A methionine on a loop, with a phenylalanine beside it, marks the binding site on this target, an HNH endonuclease from Eubacteriales. A second loop adds arginines, threonines and a tyrosine.

Target sequence: MEENKEAIREFYATCAFPKEGKKKKKKKKQNGWKGKAHRRCRYTGRTCAERHELFYGSGKHQISIDLGFQVDLCPPIHRLFHGIVGKADLEALNVPGMFPDPKKWAAKEVEELRQGCQESWEAKQTELGITPEEARARWIELIGRSYL

Starting minibinder, 71 residues: NEDELNAEYMVRMLQKAAPELASEEKKERIMKIILSNPKHLEIIRKIPSMDFKEFMKKLAEVLKEVKKELQ

Predicted starting complex, target first:
């Protein structure tokens, strides 16, 4: 099974039609969450970035929120990460010499971000005295697979 | 410092777009180039509010100029 097809299927399954709107986002994260205007896109630095959860499906969306497995993205890149990027966004992203294949770039970035979340989380477990093997087992129980 | 933060966003994008610039040594040189050039400084100060299409266009312009300055 090709990696790109699986990533595309996952994006469509998680972001079909809900836009923003009525999501009572932050009903759980009041203390750790400041106003949206201060969020800057990880890549472009533009303000008003949208917050994207890195793990979803089967309850993982809330786990991503609770543990901070999130990345802030300007709207065009957020749409790209969800696989719903339009033609105008793709034209802007496909600047000569910059991003010749934006969708492939985005899939690689998502994989690297997920790996970083696991690395950081497992490192915190071992700082608390948990063995690396048990940290890995706990991660797999929590998220459903290892990305490392 | 806000200028340094904005420059870091710019350098990160430049390094992703041009792998030949991806070393830590090049990062420091590019940071200096951006922070010392009034034209580049004006661009990075607008990053927080810049239109996305305009940002990508300016990124390509900065990349071209930075490559010349690193020669």
């Amino acid at each position: 099974m090709e990696e790109n097809k699986e990533a595309i299927r996952e994006f469509y399954a998680t972001c079909a039609f809900p836009k923003e709107g009525k999501k009572k986002k932050k009903k759980k994260k009041q203390n750790g969450w400041k106003g949206k205007a201060h969020r800057r896109c990880r890549y472009t630095g533009r303000t008003c970035a949208e917050r994207h959860e890195l793990f979803y499906g089967s309850g993982k969306h809330q786990i991503s929120i609770d543990l901070g497995f999130q990345v802030d993205l300007c709207p065009p890149i957020h749409r790209l990460f969800h696989g719903i990027v339009g033609k105008a966004d793709l034209e802007a992203l496909n600047v000569p010499g910059m991003f010749p294949d934006p969708k492939k770039w985005a899939a690689k970035e998502v994989e690297e971000l997920r790996q970083g979340c696991q690395e950081s989380w497992e490192a915190k477990q071992t700082e608390l005295g948990i063995t690396p093997e048990e940290a890995r087992a706990r991660w797999i129980e929590l998220i459903g697979r290892s990305y490392l | 410092n806000e200028d340094e933060l904005n420059a870091e966003y710019m350098v990160r994008m430049l390094q992703k777009a041009a792998p030949e610039l991806a070393s830590e040594e090049k990062k420091e040189r590019i940071m200096k180039i951006i922070l010392s050039n009034p034209k580049h400084l004006e661009i990075i100060r607008k990053i927080p509010s810049m239109d996305f299409k305009e940002f990508m266009k300016k990124l390509a312009e900065v990349l071209k100029e930075v490559k010349k300055e690193l020669q």

All structures here are computed, as is every verdict on whether binding rises, falls or holds; nothing is measured. The binder meets the target mainly through helices 1 and 4. Each step makes substitutions in the current lead, initially the starting design, and is compared with it.

What does M13F do to the strength of the complex?

Prediction: It strengthens it. On binder helix 1, Met13 rests against target Tyr43 and Phe99. Phenylalanine keeps both neighbours and also reaches target Trp105, suggesting that a ring suits this aromatic cluster better than a flexible chain. M13F is carried forward.

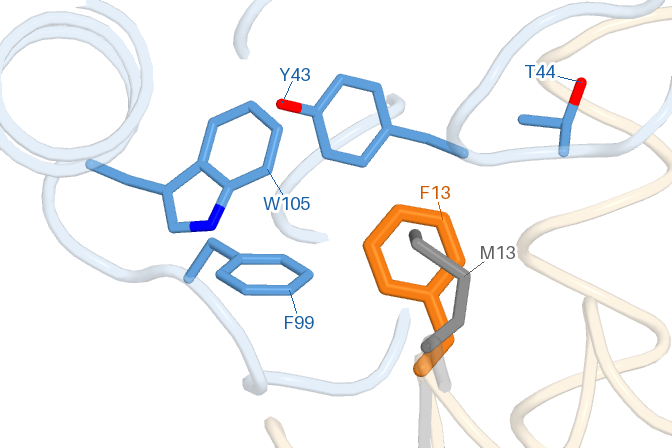
M13F beside target Tyr43, Thr44, Phe99 and Trp105, with the old side chain gray, the new one orange and target residues blue. Dashes in these pictures mark polar contacts in a single prediction; some don't hold up in repeat predictions, and the text doesn't count them.

Would dropping F55Y with E69R mean missing a better binder?

Prediction: Yes, the pair binds better. On binder helix 4, Tyr55 meets target Thr44 as phenylalanine did, while position 69 has no lasting contact before or after. Binder Phe13 also gains contact with that threonine. A hydroxyl may suit this polar loop, but neither substitution is tested alone. Both join the current lead.

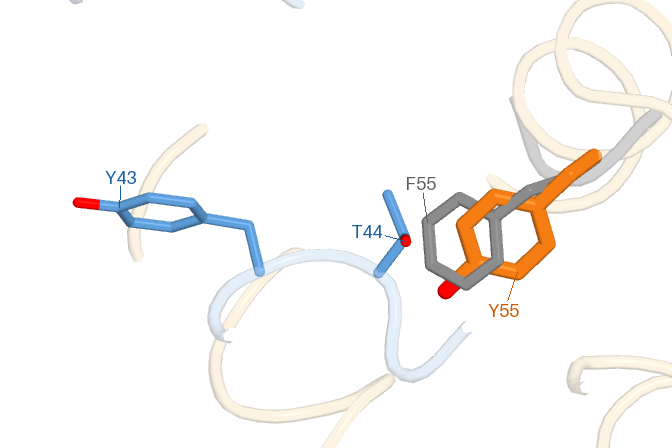
F55Y beside target Tyr43 and Thr44.

Should Y55W be considered a gain-of-binding variant?

Prediction: No, it loses binding. Tryptophan stays against target Thr44 and even hydrogen-bonds to its backbone. However, binder Phe13, Lys16 and Met56 each lose a contact, so the larger ring may unsettle the surrounding fit. Tyr55 stays.

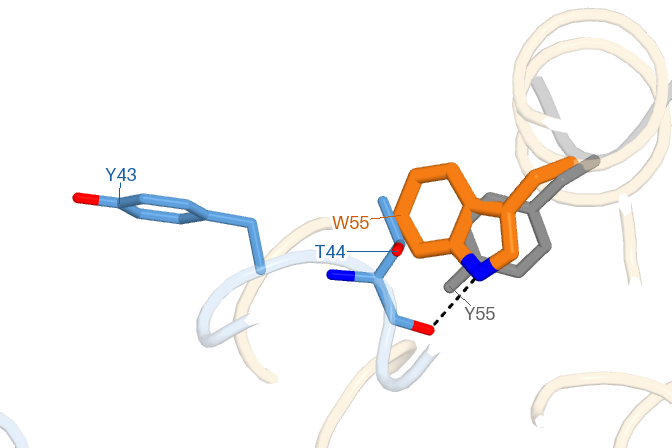
Y55W near target Tyr43 and Thr44, with the old binder overlaid on the new pose.

Would A17E be a step backward for this binder?

Prediction: Yes, binding worsens sharply. On binder helix 1, Ala17 nestles against target Met98 and Phe99. Glutamate touches the same pair, probably at the cost of crowding a charge into a nonpolar spot. Alanine is retained.

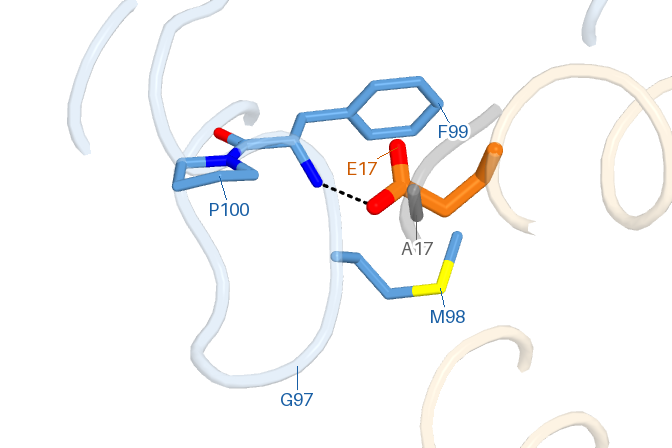
A17E beside target Gly97, Met98, Phe99 and Pro100.

What do N6D and K16G together do to the strength of the complex?

Prediction: They weaken it greatly. On binder helix 1, Asp6 turns a hydrogen bond with target Arg40 into a salt bridge. Glycine gains a backbone hydrogen bond to target Trp105 but gives up lysine's contact with target Phe99 and its salt bridges to Glu109 and Glu112. Those losses, plus glycine's tendency to destabilize helices, may outweigh the gains. Neither is kept.

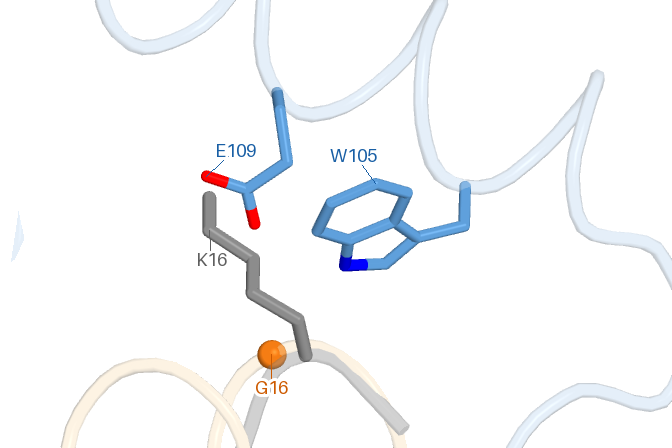
K16G near target Trp105 and Glu109, with the old binder overlaid on the new pose.

Would leaving out N6D with A17R mean missing a better binder?

Prediction: No, binding declines steeply. Aspartate again pairs with target Arg40, and arginine keeps alanine's neighbours while hydrogen-bonding to the backbone of target Met98. Yet the binder shifts, and its Tyr9, Phe13 and Lys16 each lose a contact. Arginine may be too bulky here, though its effect is not isolated. Both are discarded.

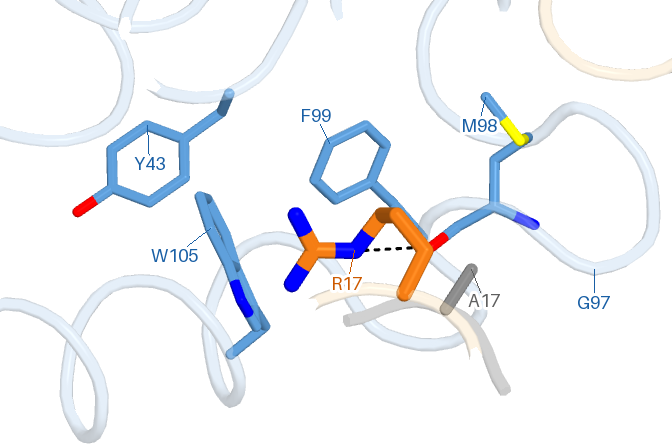
A17R among target Tyr43, Met98, Phe99 and Trp105.

Should Y55L with L59V be considered a gain-of-binding variant?

Prediction: No, it loses much of its binding. These smaller helix 4 side chains still touch target Thr44 and Met98, respectively. Binder Phe13, however, parts from target Trp105, and binder Lys16 and Ala17 from target Phe99. The pair may loosen the seating of helix 1, and the current lead stands.

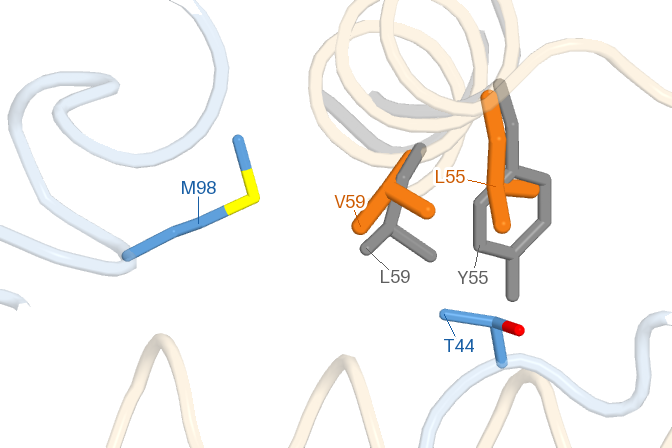
Y55L and L59V near target Thr44 and Met98, with the old binder overlaid on the new pose.

Would P48V set this binder back?

Prediction: Yes, binding worsens. In a binder loop, Pro48 hydrogen-bonds through its backbone to target Thr47. Valine touches that threonine without those bonds, suggesting that proline's rigidity holds the backbone in position. Proline stays.

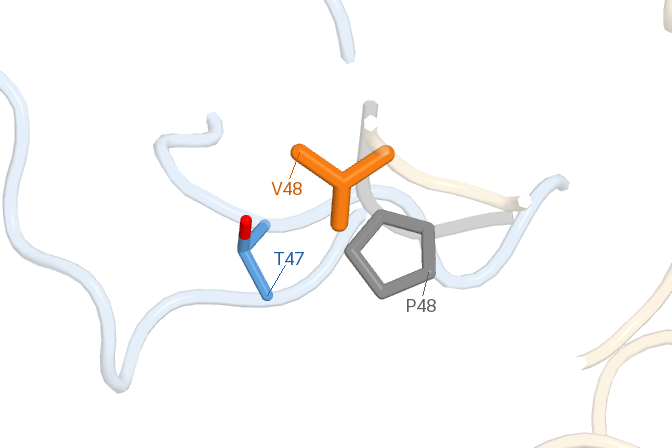
P48V near target Thr47, with the old binder overlaid on the new pose.

What does A17V do to the strength of the complex?

Prediction: It weakens it. Valine keeps alanine's contacts with target Met98 and Phe99, but binder Tyr9 loses target Arg42 and Thr44. Since even a modest nonpolar replacement fares worse, space appears tight here, and the longer, charged glutamate and arginine may compound the problem. Alanine remains.

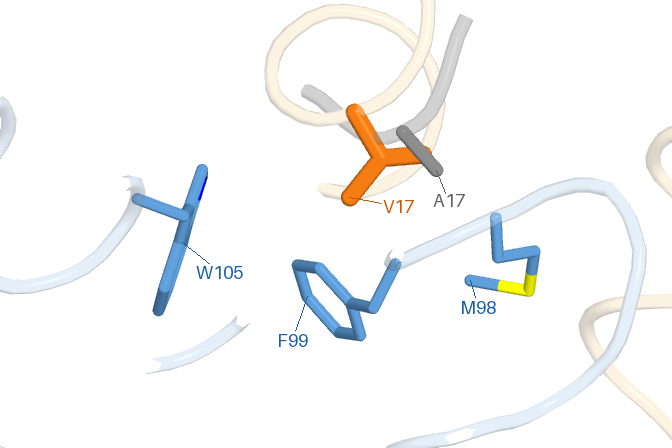
A17V beside target Met98, Phe99 and Trp105.

Would passing over F13Y mean missing a better binder?

Prediction: No, binding falls sharply. Tyrosine keeps target Tyr43 and Phe99 and gains Met98, but loses Thr44 and Trp105. Its hydroxyl finds no evident hydrogen-bond partner and is probably costly to bury in this largely nonpolar pocket. The binder keeps Phe13.

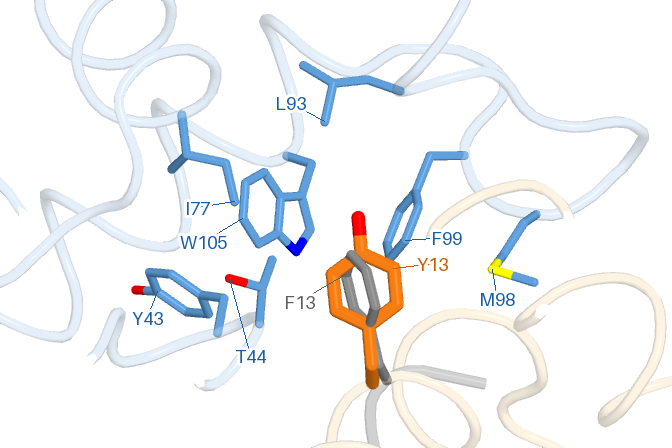
F13Y among target Tyr43, Thr44, Met98, Phe99 and Trp105.

Does M50W with M56F count as a gain-of-binding variant?

Prediction: No, it loses binding heavily. Binder loop position 50 keeps its backbone hydrogen bond to target Arg46. On helix 4, Phe56 retains target Ala92, Leu93 and Phe99 but trades Met98 for Thr44 and Val95. A rigid ring may fit less well than pliable methionine, although the tryptophan could also contribute. Neither is kept.

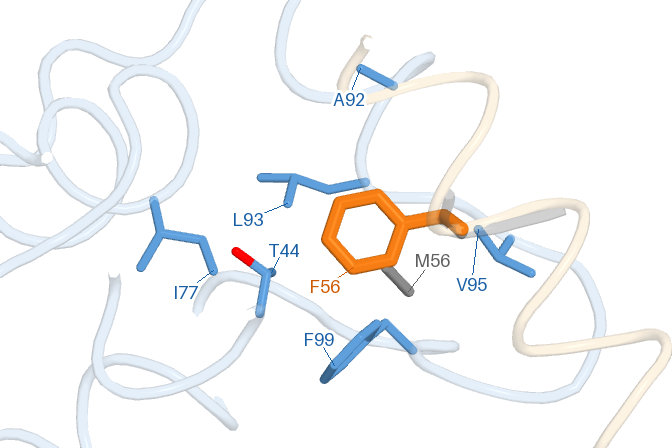
M56F among target Thr44, Ala92, Leu93, Val95 and Phe99, with the old binder overlaid on the new pose.

Would M10F with L59A be a step backward?

Prediction: No, a step forward. Position 10 on binder helix 1 has no persistent target contact either way, and Ala59 on helix 4 touches target Met98 as leucine did. Binder Phe13 exchanges target Trp105 for Met98, and binder Tyr55 gains target Arg46. The helices may settle differently, but the contacts do not single out either substitution. Both enter the current lead.

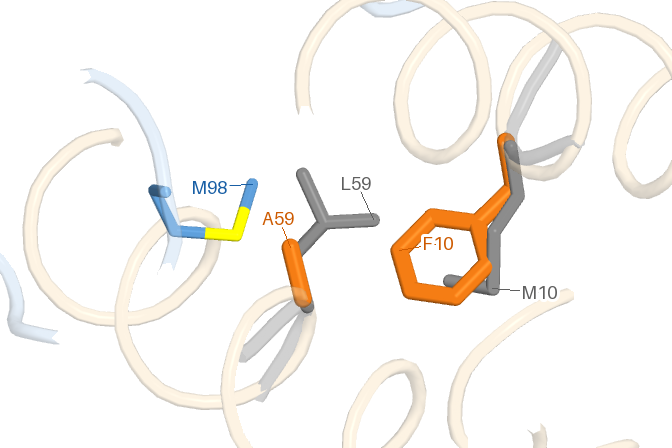
L59A and M10F with target Met98, the old binder overlaid on the new pose.

What do Y9Q and M56W together do to the strength of the complex?

Prediction: They weaken it severely. Binder Tyr9 on helix 1 spans target Phe11, Arg40, Arg42, Thr44 and Gly45, while binder Met56 lies against target Ala92, Leu93, Met98 and Phe99. The variant cannot be placed reliably on the target, so its contacts are unknown. Removing one broad ring or forcing in another could each be responsible. Both substitutions are discarded.

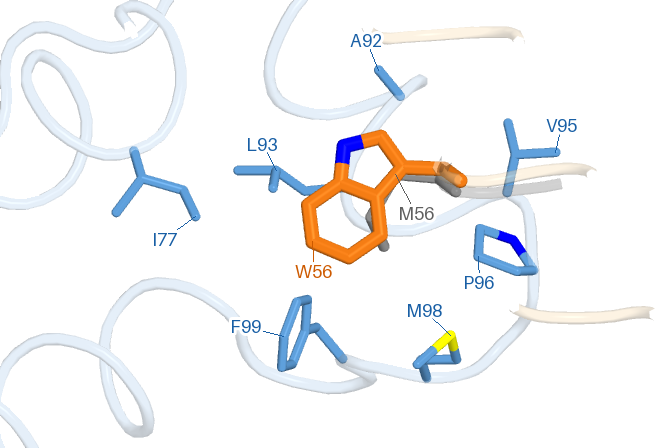
M56W with target Ala92, Leu93, Met98 and Phe99.

Would skipping N1D with A60E mean missing a better binder?

Prediction: No, binding declines. The binder's first residue has no stable target contact in either form. On helix 4, Glu60 keeps alanine's contact with target Met98 and adds Val95, but binder Met56 loses target Ala92 and Met98. A charge plausibly sits poorly on this nonpolar patch, though it is not tested alone. Neither is kept.

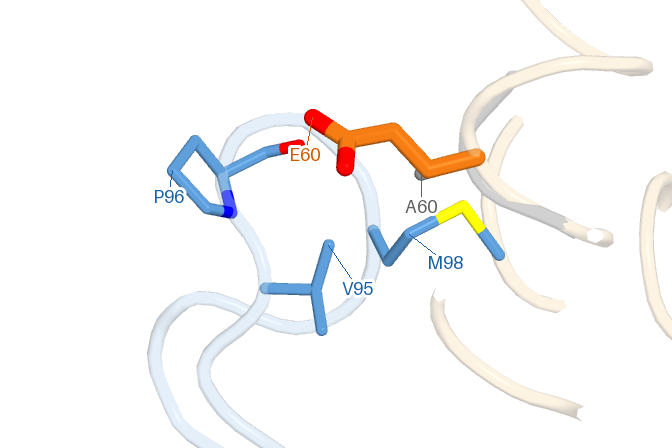
A60E beside target Val95, Pro96 and Met98.

Should E28K with I47L be considered a gain-of-binding variant?

Prediction: No, binding is about the same. The charge reversal on binder helix 2 involves no steady target contact. On helix 3, Ile47 leans on target Gly45, whereas leucine only grazes target Arg46, suggesting some tolerance here. The current lead is unchanged.

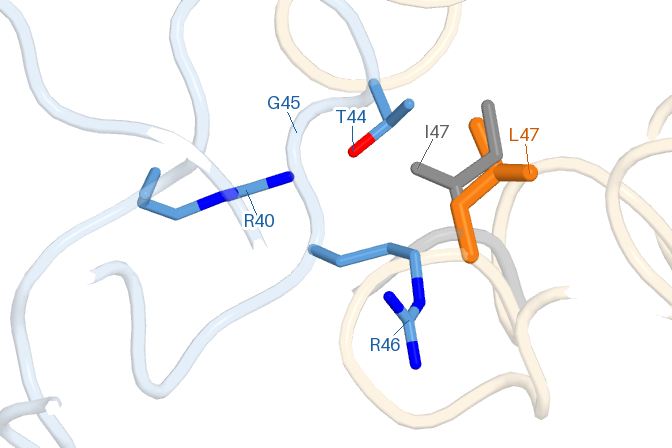
I47L near target Arg40, Thr44, Gly45 and Arg46.

Would F52S be a step backward for this binder?

Prediction: Yes, a large one. On binder helix 4, Phe52 sits among target Arg46, Cys74, Pro76, Ile77, Ala92 and Leu93. Serine hydrogen-bonds to the arginine and touches the proline, but probably leaves most of the pocket empty. Phenylalanine stays.

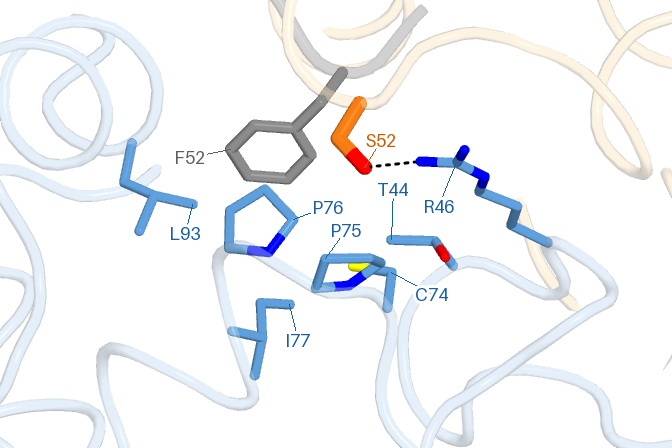
F52S among target Arg46, Cys74, Pro76, Ile77 and Leu93.

The best design overall carries M10F, M13F, F55Y, L59A and E69R, and is predicted to bind far better than the starting design.

Final sequence: NEDELNAEYFVRFLQKAAPELASEEKKERIMKIILSNPKHLEIIRKIPSMDFKEYMKKAAEVLKEVKKRLQ

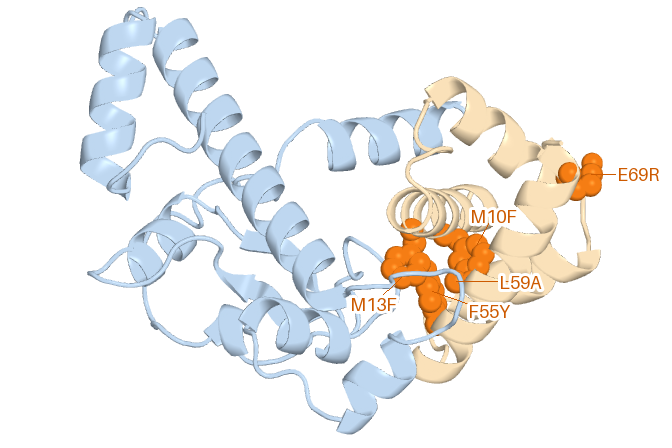
The whole final complex, with the target pale blue, the binder pale orange and side chains that differ from the start as orange spheres.

For this target, the predictions favor phenylalanine at binder positions 13 and 52, the first against target Tyr43 and Phe99, the second in the pocket around target Pro76 and Leu93. They also favor a small Ala17 facing target Met98 and Phe99, and Pro48 presenting its backbone to target Thr47.

With less certainty, because the evidence comes mostly from paired substitutions, they favor the binder's aromatic Tyr9 and Tyr55 along the target's Thr44 loop, a positive Lys16 opposite target Glu109, and a flexible Met56 with small Ala59 and Ala60 around target Met98. They disfavor charge or extra bulk beside that target methionine, a hydroxyl on the binder's ring at 13, tryptophan at 55, and a small polar side chain at 52. In these models, a new hydrogen bond does not make up for disrupted packing.